# Antibody Fv design against a Chloroflexota Ig-like protein

The target is a bacterial Ig-like domain-containing protein from Chloroflexota, possibly a single domain of it.

Target sequence: MPTATVTPVPTATPTPEPTPTSTPRSVTFNLALDFEGIGDESVVRSDTVLLRGRTTPDAIVSVNGVIIPVQADGTFELTLALDPGPNLIEIVASDLDGNSVSSSLAIISIPEDSP

Starting Fv, numbered sequentially along each chain: VH: DVQLQESGPSLVKPSQTLSLTCSVTGDSIKNKSWSWIRKFPGNRLEYMGYVQNPENIDYNPSLKSRISITRDTSKNQYYLDLNSVTTEDTATYYCANGFFDYWGQGTLVTVSA VL: DIVLTQSPATLSVTPGNSVSLSCRASQSVSSSLHWYQQKSHESPRLLIKAASTLESGIPSRFSGSGSGTDFTLSINSVETEDFGMYFCQQNRESPWTFGGGTKLEIK

A model of the two together, with the target as the first chain:
Amino acid sequence: MPTATVTPVPTATPTPEPTPTSTPRSVTFNLALDFEGIGDESVVRSDTVLLRGRTTPDAIVSVNGVIIPVQADGTFELTLALDPGPNLIEIVASDLDGNSVSSSLAIISIPEDSP
Amino acid sequence: DVQLQESGPSLVKPSQTLSLTCSVTGDSIKNKSWSWIRKFPGNRLEYMGYVQNPENIDYNPSLKSRISITRDTSKNQYYLDLNSVTTEDTATYYCANGFFDYWGQGTLVTVSA
Amino acid sequence: DIVLTQSPATLSVTPGNSVSLSCRASQSVSSSLHWYQQKSHESPRLLIKAASTLESGIPSRFSGSGSGTDFTLSINSVETEDFGMYFCQQNRESPWTFGGGTKLEIK
């Protein structure tokens, strides 16, 4: 399954650097994904898709190996370029302590007619 | 465990509309793609189309004037209507998800006078 | 429409021997080519996705290779449960299409 091409056109303003508090917590690291009108096992009628999600604040998020901006509240947004047919989108959220979670989204692209 | 089950008539007369229902259990049909595929005598498979939502439907151009695929999320079902059938529409009809990785049992529909 | 041509139409094999089934696309489908098995009175079952990725639960004697226009499904040491029809399918471009099938039967 071809991997969706990450088009790095970030729409988010860089997250302000938080005031660090280096206290370990027993909080479970979570990745949440919210897609506007799109989910796993779906079809998009475009050569792009808008990926929106939420994770723990201060997490580092990569999409198909490309690090993307994450807002202070843990939200992120990215427009991805798609190949025609099936695309695999792999999302990894991680912290600097080596904890990580991952999720995958498989979608099919049927682009609009092109000349 | 997602399961798909076709239901509808097994015999339809020429010029009538063939109407089938796919009932989906084990997952919601919302926000996913759902397809109809048919297998003719002689083992030829044909993708007919998919529905995801009213603004995201695709039909095989060979059928586009005769086919309608719709859904009812409250019943977790989606439907096939194929108008103006002829004997050439005799086939086993399958429902499947949009990636074709899970399929119903199939239902044979014979079009005969 | 992308036409998928499967050959041979029928392949007779003694259990224990290995076989390869061919699927040729009329234009490139990149890796968007998938393989299905359909036994008598059953629904199709996905074997290989994206040319070479083995579907979960499928025996490792099945493998797929190829990209672009030429694809191969290989079955190492055919077992009696493997006889039936084999189809390739592309979803690179709508309308999504299937090959005409190869019947694998006991010699």

All structures and binding effects described here are predicted by computation, not measured.

## 1. Light-chain N91T and R92Y

Both edits are in CDR-L3, where N91 packs against target P86, and R92 rests on target P84 and hydrogen-bonds to its backbone. The mutant scores far below the starting design, which remains the current lead. No reliable pose emerges, and neither edit can be blamed individually.

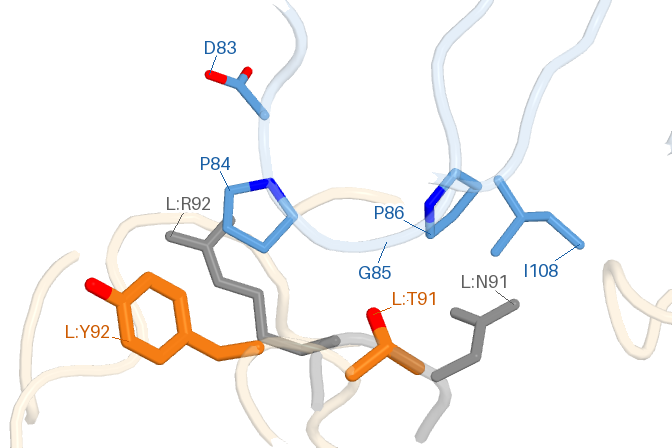
Light-chain N91T and R92Y near target P84, P86 and I108, with old side chains gray, new ones orange and target residues blue. Only one of the repeated predictions is pictured each time, with dashes for its possible hydrogen bonds; only those that persist from model to model count as bonds in the text.

## 2. Heavy-chain Y50Q and G98A

Y50 in CDR-H2 lies against target V43 and I110 and hydrogen-bonds to target R45, while G98 in CDR-H3 grazes target I108. Predicted affinity falls. The Fv adopts a different pose, with Q50 just reaching target N30 and A32, and A98 brushing target D34. Losing the ring may remove an anchor, though the edits are not separated.

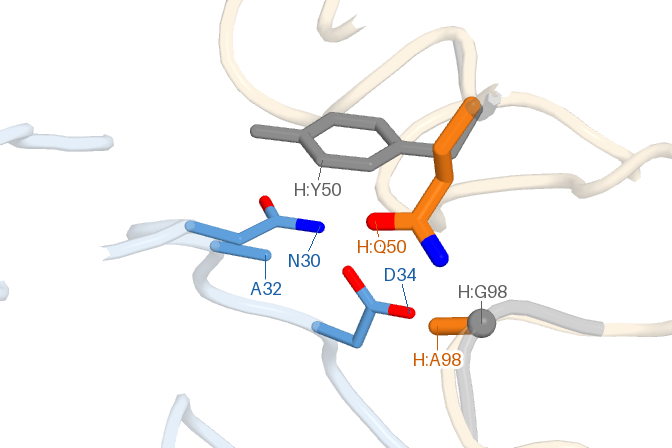
Heavy-chain Y50Q and G98A near target N30, A32 and D34, with the old binder laid onto the new pose.

## 3. Heavy-chain F99R

F99 in CDR-H3 covers target E41, A106, I107 and I108. The mutant is inferior by the score.

R99 keeps only the E41 contact. Heavy-chain K32 and Y102 lose their bonds to target E41, and heavy-chain D101 ends up near that like charge, although heavy-chain N31 gains contacts with target G37 and S42. A charged side chain probably cannot replace the ring on this largely hydrophobic strand.

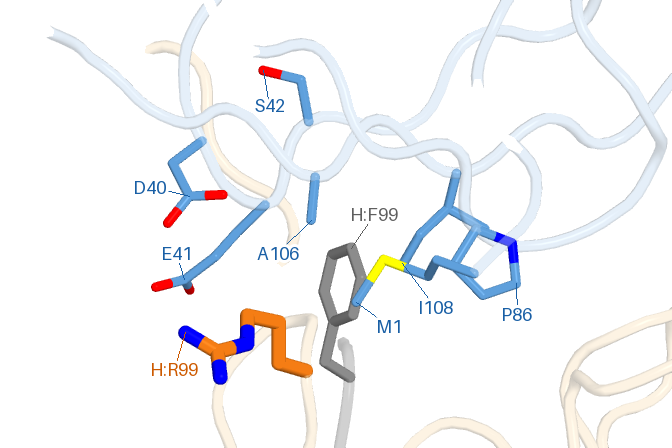
Heavy-chain F99R with target E41, A106 and I108.

## 4. Heavy-chain N56D and N97H

N56 in CDR-H2 hydrogen-bonds to the backbone of target V43 and leans on target R45, while N97 in CDR-H3 has only a marginal contact with target E41. The predicted effect is strongly negative, and the complex cannot be placed with confidence. Aspartate lacks the amide's hydrogen-bond donor, which could matter, but the bulkier H97 may also be responsible.

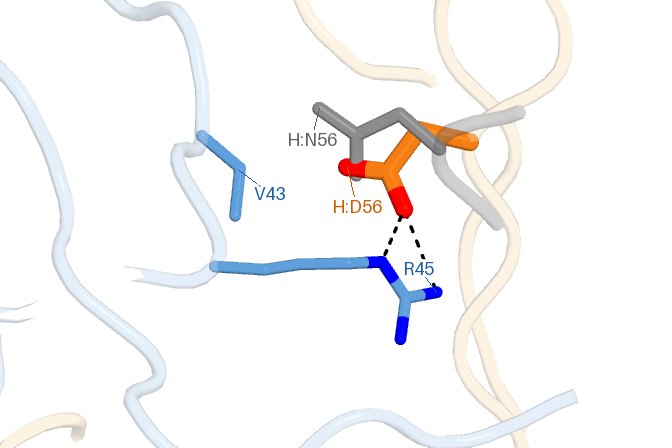
Heavy-chain N56D with target V43 and R45.

## 5. Heavy-chain S33T and light-chain N91L

Heavy-chain S33 in CDR-H1 makes a backbone-to-backbone hydrogen bond with target E41, and light-chain N91 contacts target P86. This pair scores far below the current lead. Without a dependable pose, contacts offer no explanation, though this is another setback involving light-chain N91.

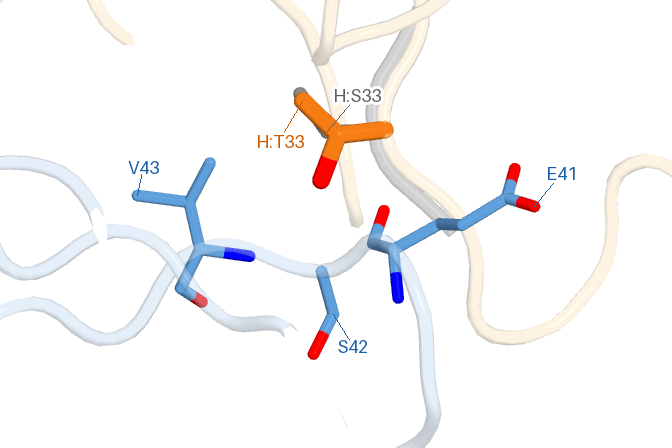
Heavy-chain S33T near target E41, S42 and V43, with the mutant laid onto the earlier pose.

## 6. Heavy-chain S33V and I57N

Both old residues bond through their backbones, S33 to target E41 and I57, in CDR-H2, to target R45. Predicted affinity rises, and both edits pass into the current lead.

The two backbone bonds survive, and V33 adds packing against target S42 and V43. Heavy-chain F99 now reaches target M1, while heavy-chain Y102 loses its bond to target E41. The nonpolar contact from valine is a plausible source of the gain, but N57 may contribute too.

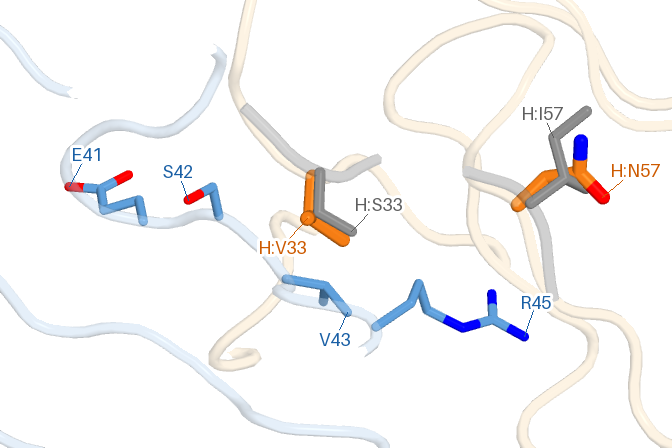
Heavy-chain S33V and I57N with target E41, S42, V43 and R45.

## 7. Heavy-chain Q52N and light-chain R92N

Heavy-chain Q52 in CDR-H2 sits against target S42 and hydrogen-bonds to the backbone of target V43. Light-chain R92 holds target P84. By the score, the mutant is greatly inferior, and it has no trustworthy pose. Both replacements are shorter and might fall short of their partners, but their effects cannot be told apart.

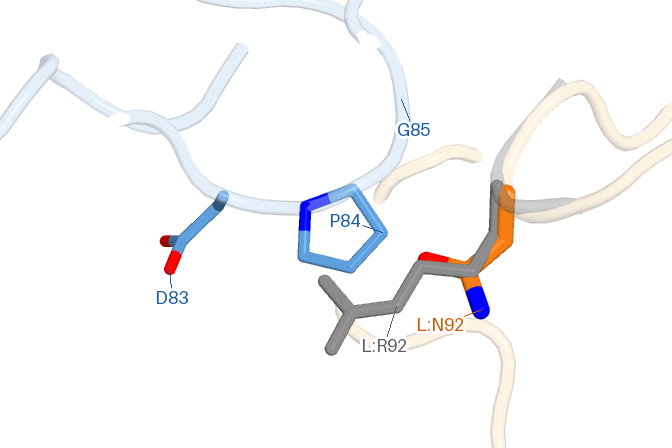
Light-chain R92N near target D83, P84 and G85, with the mutant laid onto the earlier pose.

## 8. Light-chain S32N and N91E

S32 in CDR-L1 and N91 in CDR-L3 both press against target P86. Predicted affinity falls sharply, with no convincing placement of the Fv. Larger residues may crowd the proline, or the new charge may be poorly accommodated beside it.

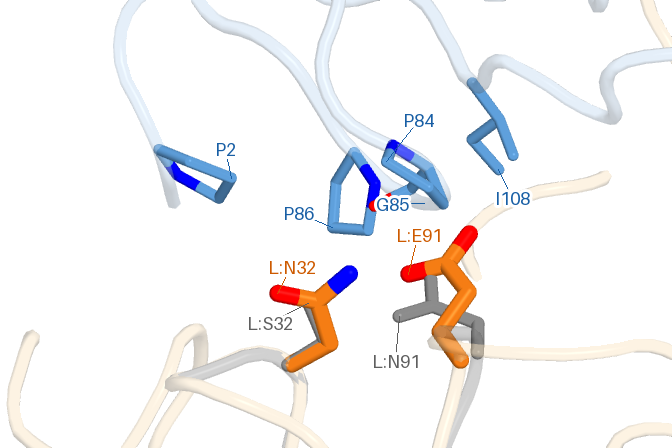
Light-chain S32N and N91E near target P86 and I108, with the mutant laid onto the earlier pose.

## 9. Heavy-chain F99Y and light-chain R92W

Heavy-chain F99 spans target M1, E41 and A106 to I108, while light-chain R92 meets target P84 and its backbone. The result scores far below the current lead and yields no reliable pose. A hydroxyl may be unwelcome on the hydrophobic patch, but every mutant so far that replaces light-chain R92 has also fared badly.

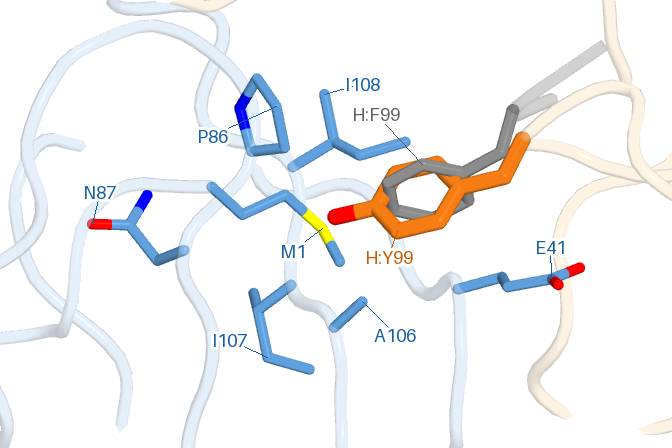
Heavy-chain F99Y with target M1, E41, A106, I107 and I108.

## 10. Heavy-chain D58P

D58 in CDR-H2 makes only light contact with target R45. The edit has a large negative predicted effect.

P58 packs against target R45, and heavy-chain Q52 against target V43. However, three hydrogen bonds disappear: those from heavy-chain Y50 and N57 to target R45, and from heavy-chain N56 to the target V43 backbone. Proline likely distorts the backbone that aligns these neighbours, and it also removes a negative charge near the arginine.

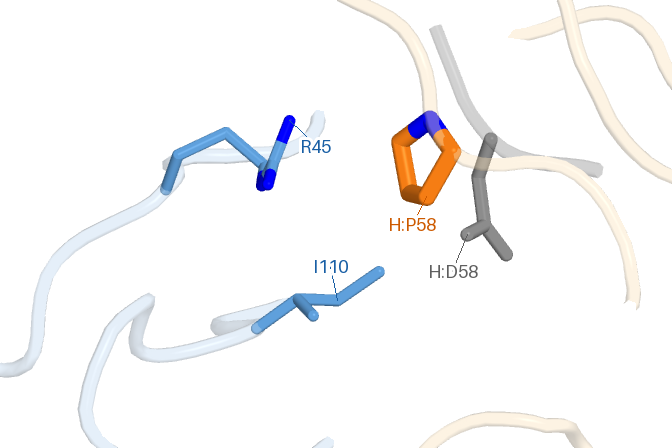
Heavy-chain D58P with target R45 and I110.

## 11. Heavy-chain G98L

G98, which has no side chain, only skims target I108. The mutant is superior by the score and becomes the current lead.

L98 packs against target E41, S42, V43 and I108, and light-chain N91 also gains contact with target I108. Leucine appears to fill empty space between the target's loop and strand, outweighing the loss of the backbone bond between heavy-chain V33 and target E41. The alanine in mutant 2 is much smaller and came with Y50Q, so it says little against filling this space.

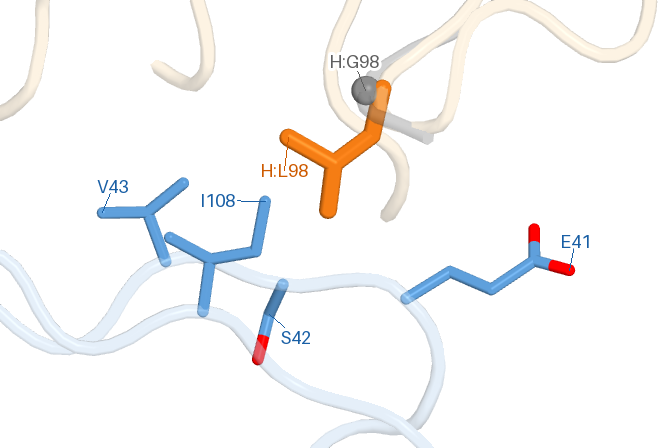
Heavy-chain G98L with target E41, S42, V43 and I108.

## 12. Heavy-chain Y50F

Y50 contacts target V43 and I110 and hydrogen-bonds to target R45. Predicted affinity is about unchanged, and the current lead keeps tyrosine.

F50 retains the packing but loses the hydrogen bond, while heavy-chain D58 forms a salt bridge with target R45 that may compensate. Packing also lapses between heavy-chain N56 and target R45, heavy-chain F99 and target I107, and light-chain N91 and target I108. The ring seems to matter more than its hydroxyl.

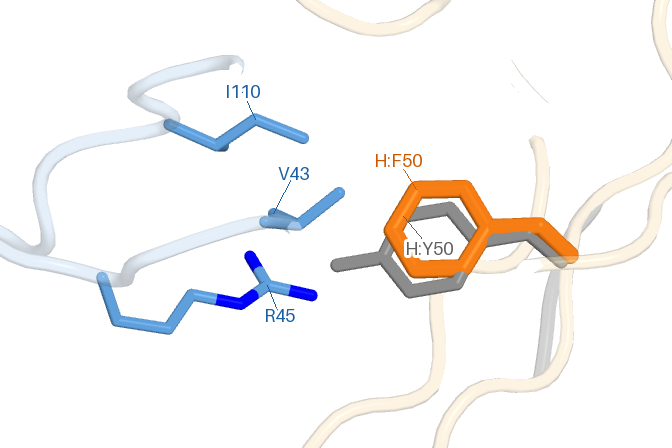
Heavy-chain Y50F with target V43, R45 and I110.

## 13. Light-chain N91V

N91 now touches both target P86 and I108. With this edit alone, the mutant scores far below the current lead.

V91 keeps P86 but loses I108. That hardly explains so large a drop, since mutant 12 loses the same contact without a penalty. Together with the threonine, leucine and glutamate mutants, the result suggests that asparagine's particular shape and polarity suit this position.

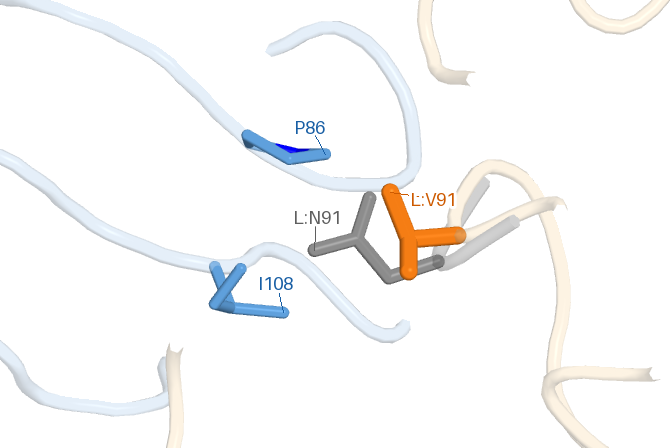
Light-chain N91V with target P86 and I108.

## 14. Heavy-chain Y50H and light-chain S94K

Heavy-chain Y50 engages target V43, R45 and I110, while light-chain S94 in CDR-L3 sits at the fringe of target I110. The predicted effect is heavily negative, and no pose is well supported. Histidine is a smaller, more polar ring than tyrosine or phenylalanine, and lysine could bring positive charge near target R45. Either might be the cause.

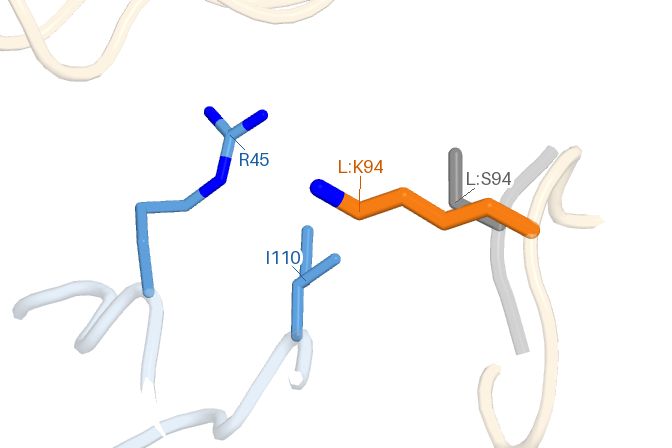
Light-chain S94K near target R45 and I110, with the mutant laid onto the earlier pose.

## 15. Heavy-chain Q52Y

Q52 lies along target S42 and bonds to the backbone of target V43. Predicted affinity falls steeply, and the modelled pose is too uncertain to interpret. A rigid ring probably cannot reproduce the amide's reach and bonding geometry, which would also fit the result with the shorter asparagine in mutant 7.

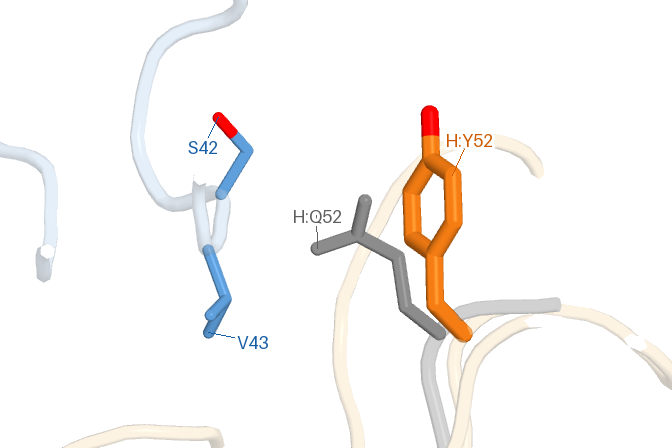
Heavy-chain Q52Y near target S42 and V43, with the mutant laid onto the earlier pose.

## Final design

The best design is mutant 11, which carries heavy-chain S33V, I57N and G98L with the light chain unchanged. It scores far above the starting Fv, and its predicted interface is moderately confident.

Final sequence: VH: DVQLQESGPSLVKPSQTLSLTCSVTGDSIKNKVWSWIRKFPGNRLEYMGYVQNPENNDYNPSLKSRISITRDTSKNQYYLDLNSVTTEDTATYYCANLFFDYWGQGTLVTVSA VL: DIVLTQSPATLSVTPGNSVSLSCRASQSVSSSLHWYQQKSHESPRLLIKAASTLESGIPSRFSGSGSGTDFTLSINSVETEDFGMYFCQQNRESPWTFGGGTKLEIK

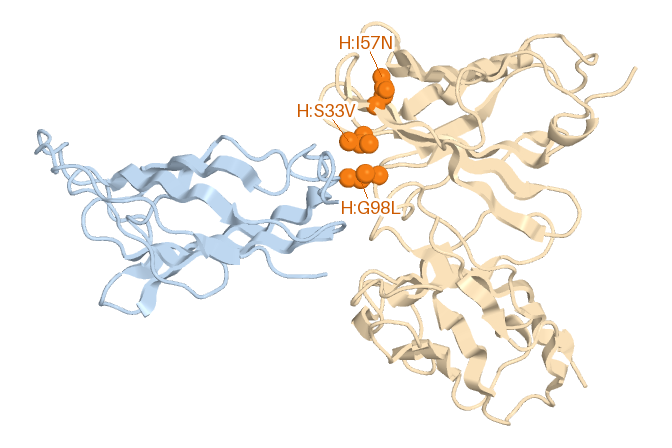
The whole final complex, with the target pale blue, the binder pale orange and side chains that differ from the start as orange spheres.

## What this target wants from a binder

The predictions favor hydrophobic side chains over target V43, A106 to I108, and I110. Heavy-chain L98 and F99 form this core, supported by a tyrosine or phenylalanine at heavy-chain 50 and by light-chain W96, which was not varied. Heavy-chain V33 adds packing, although its benefit is seen only together with N57.

Along target E41 to R45, the models favor well-placed polar partners. Heavy-chain K32 forms a salt bridge with target E41, heavy-chain Q52 and N56 bond to the target V43 backbone, and heavy-chain Y50, N56 and N57 bond to target R45. At target P84 to P86, they favor keeping light-chain S32, N91 and R92, though only N91 was tested alone.

The clearest edits to avoid, by prediction, are arginine at heavy-chain 99, proline at heavy-chain 58, tyrosine at heavy-chain 52 and valine at light-chain 91. The predicted gains come with nonpolar packing added where side chains were small or absent, while the polar side chains already contacting the target stay in place.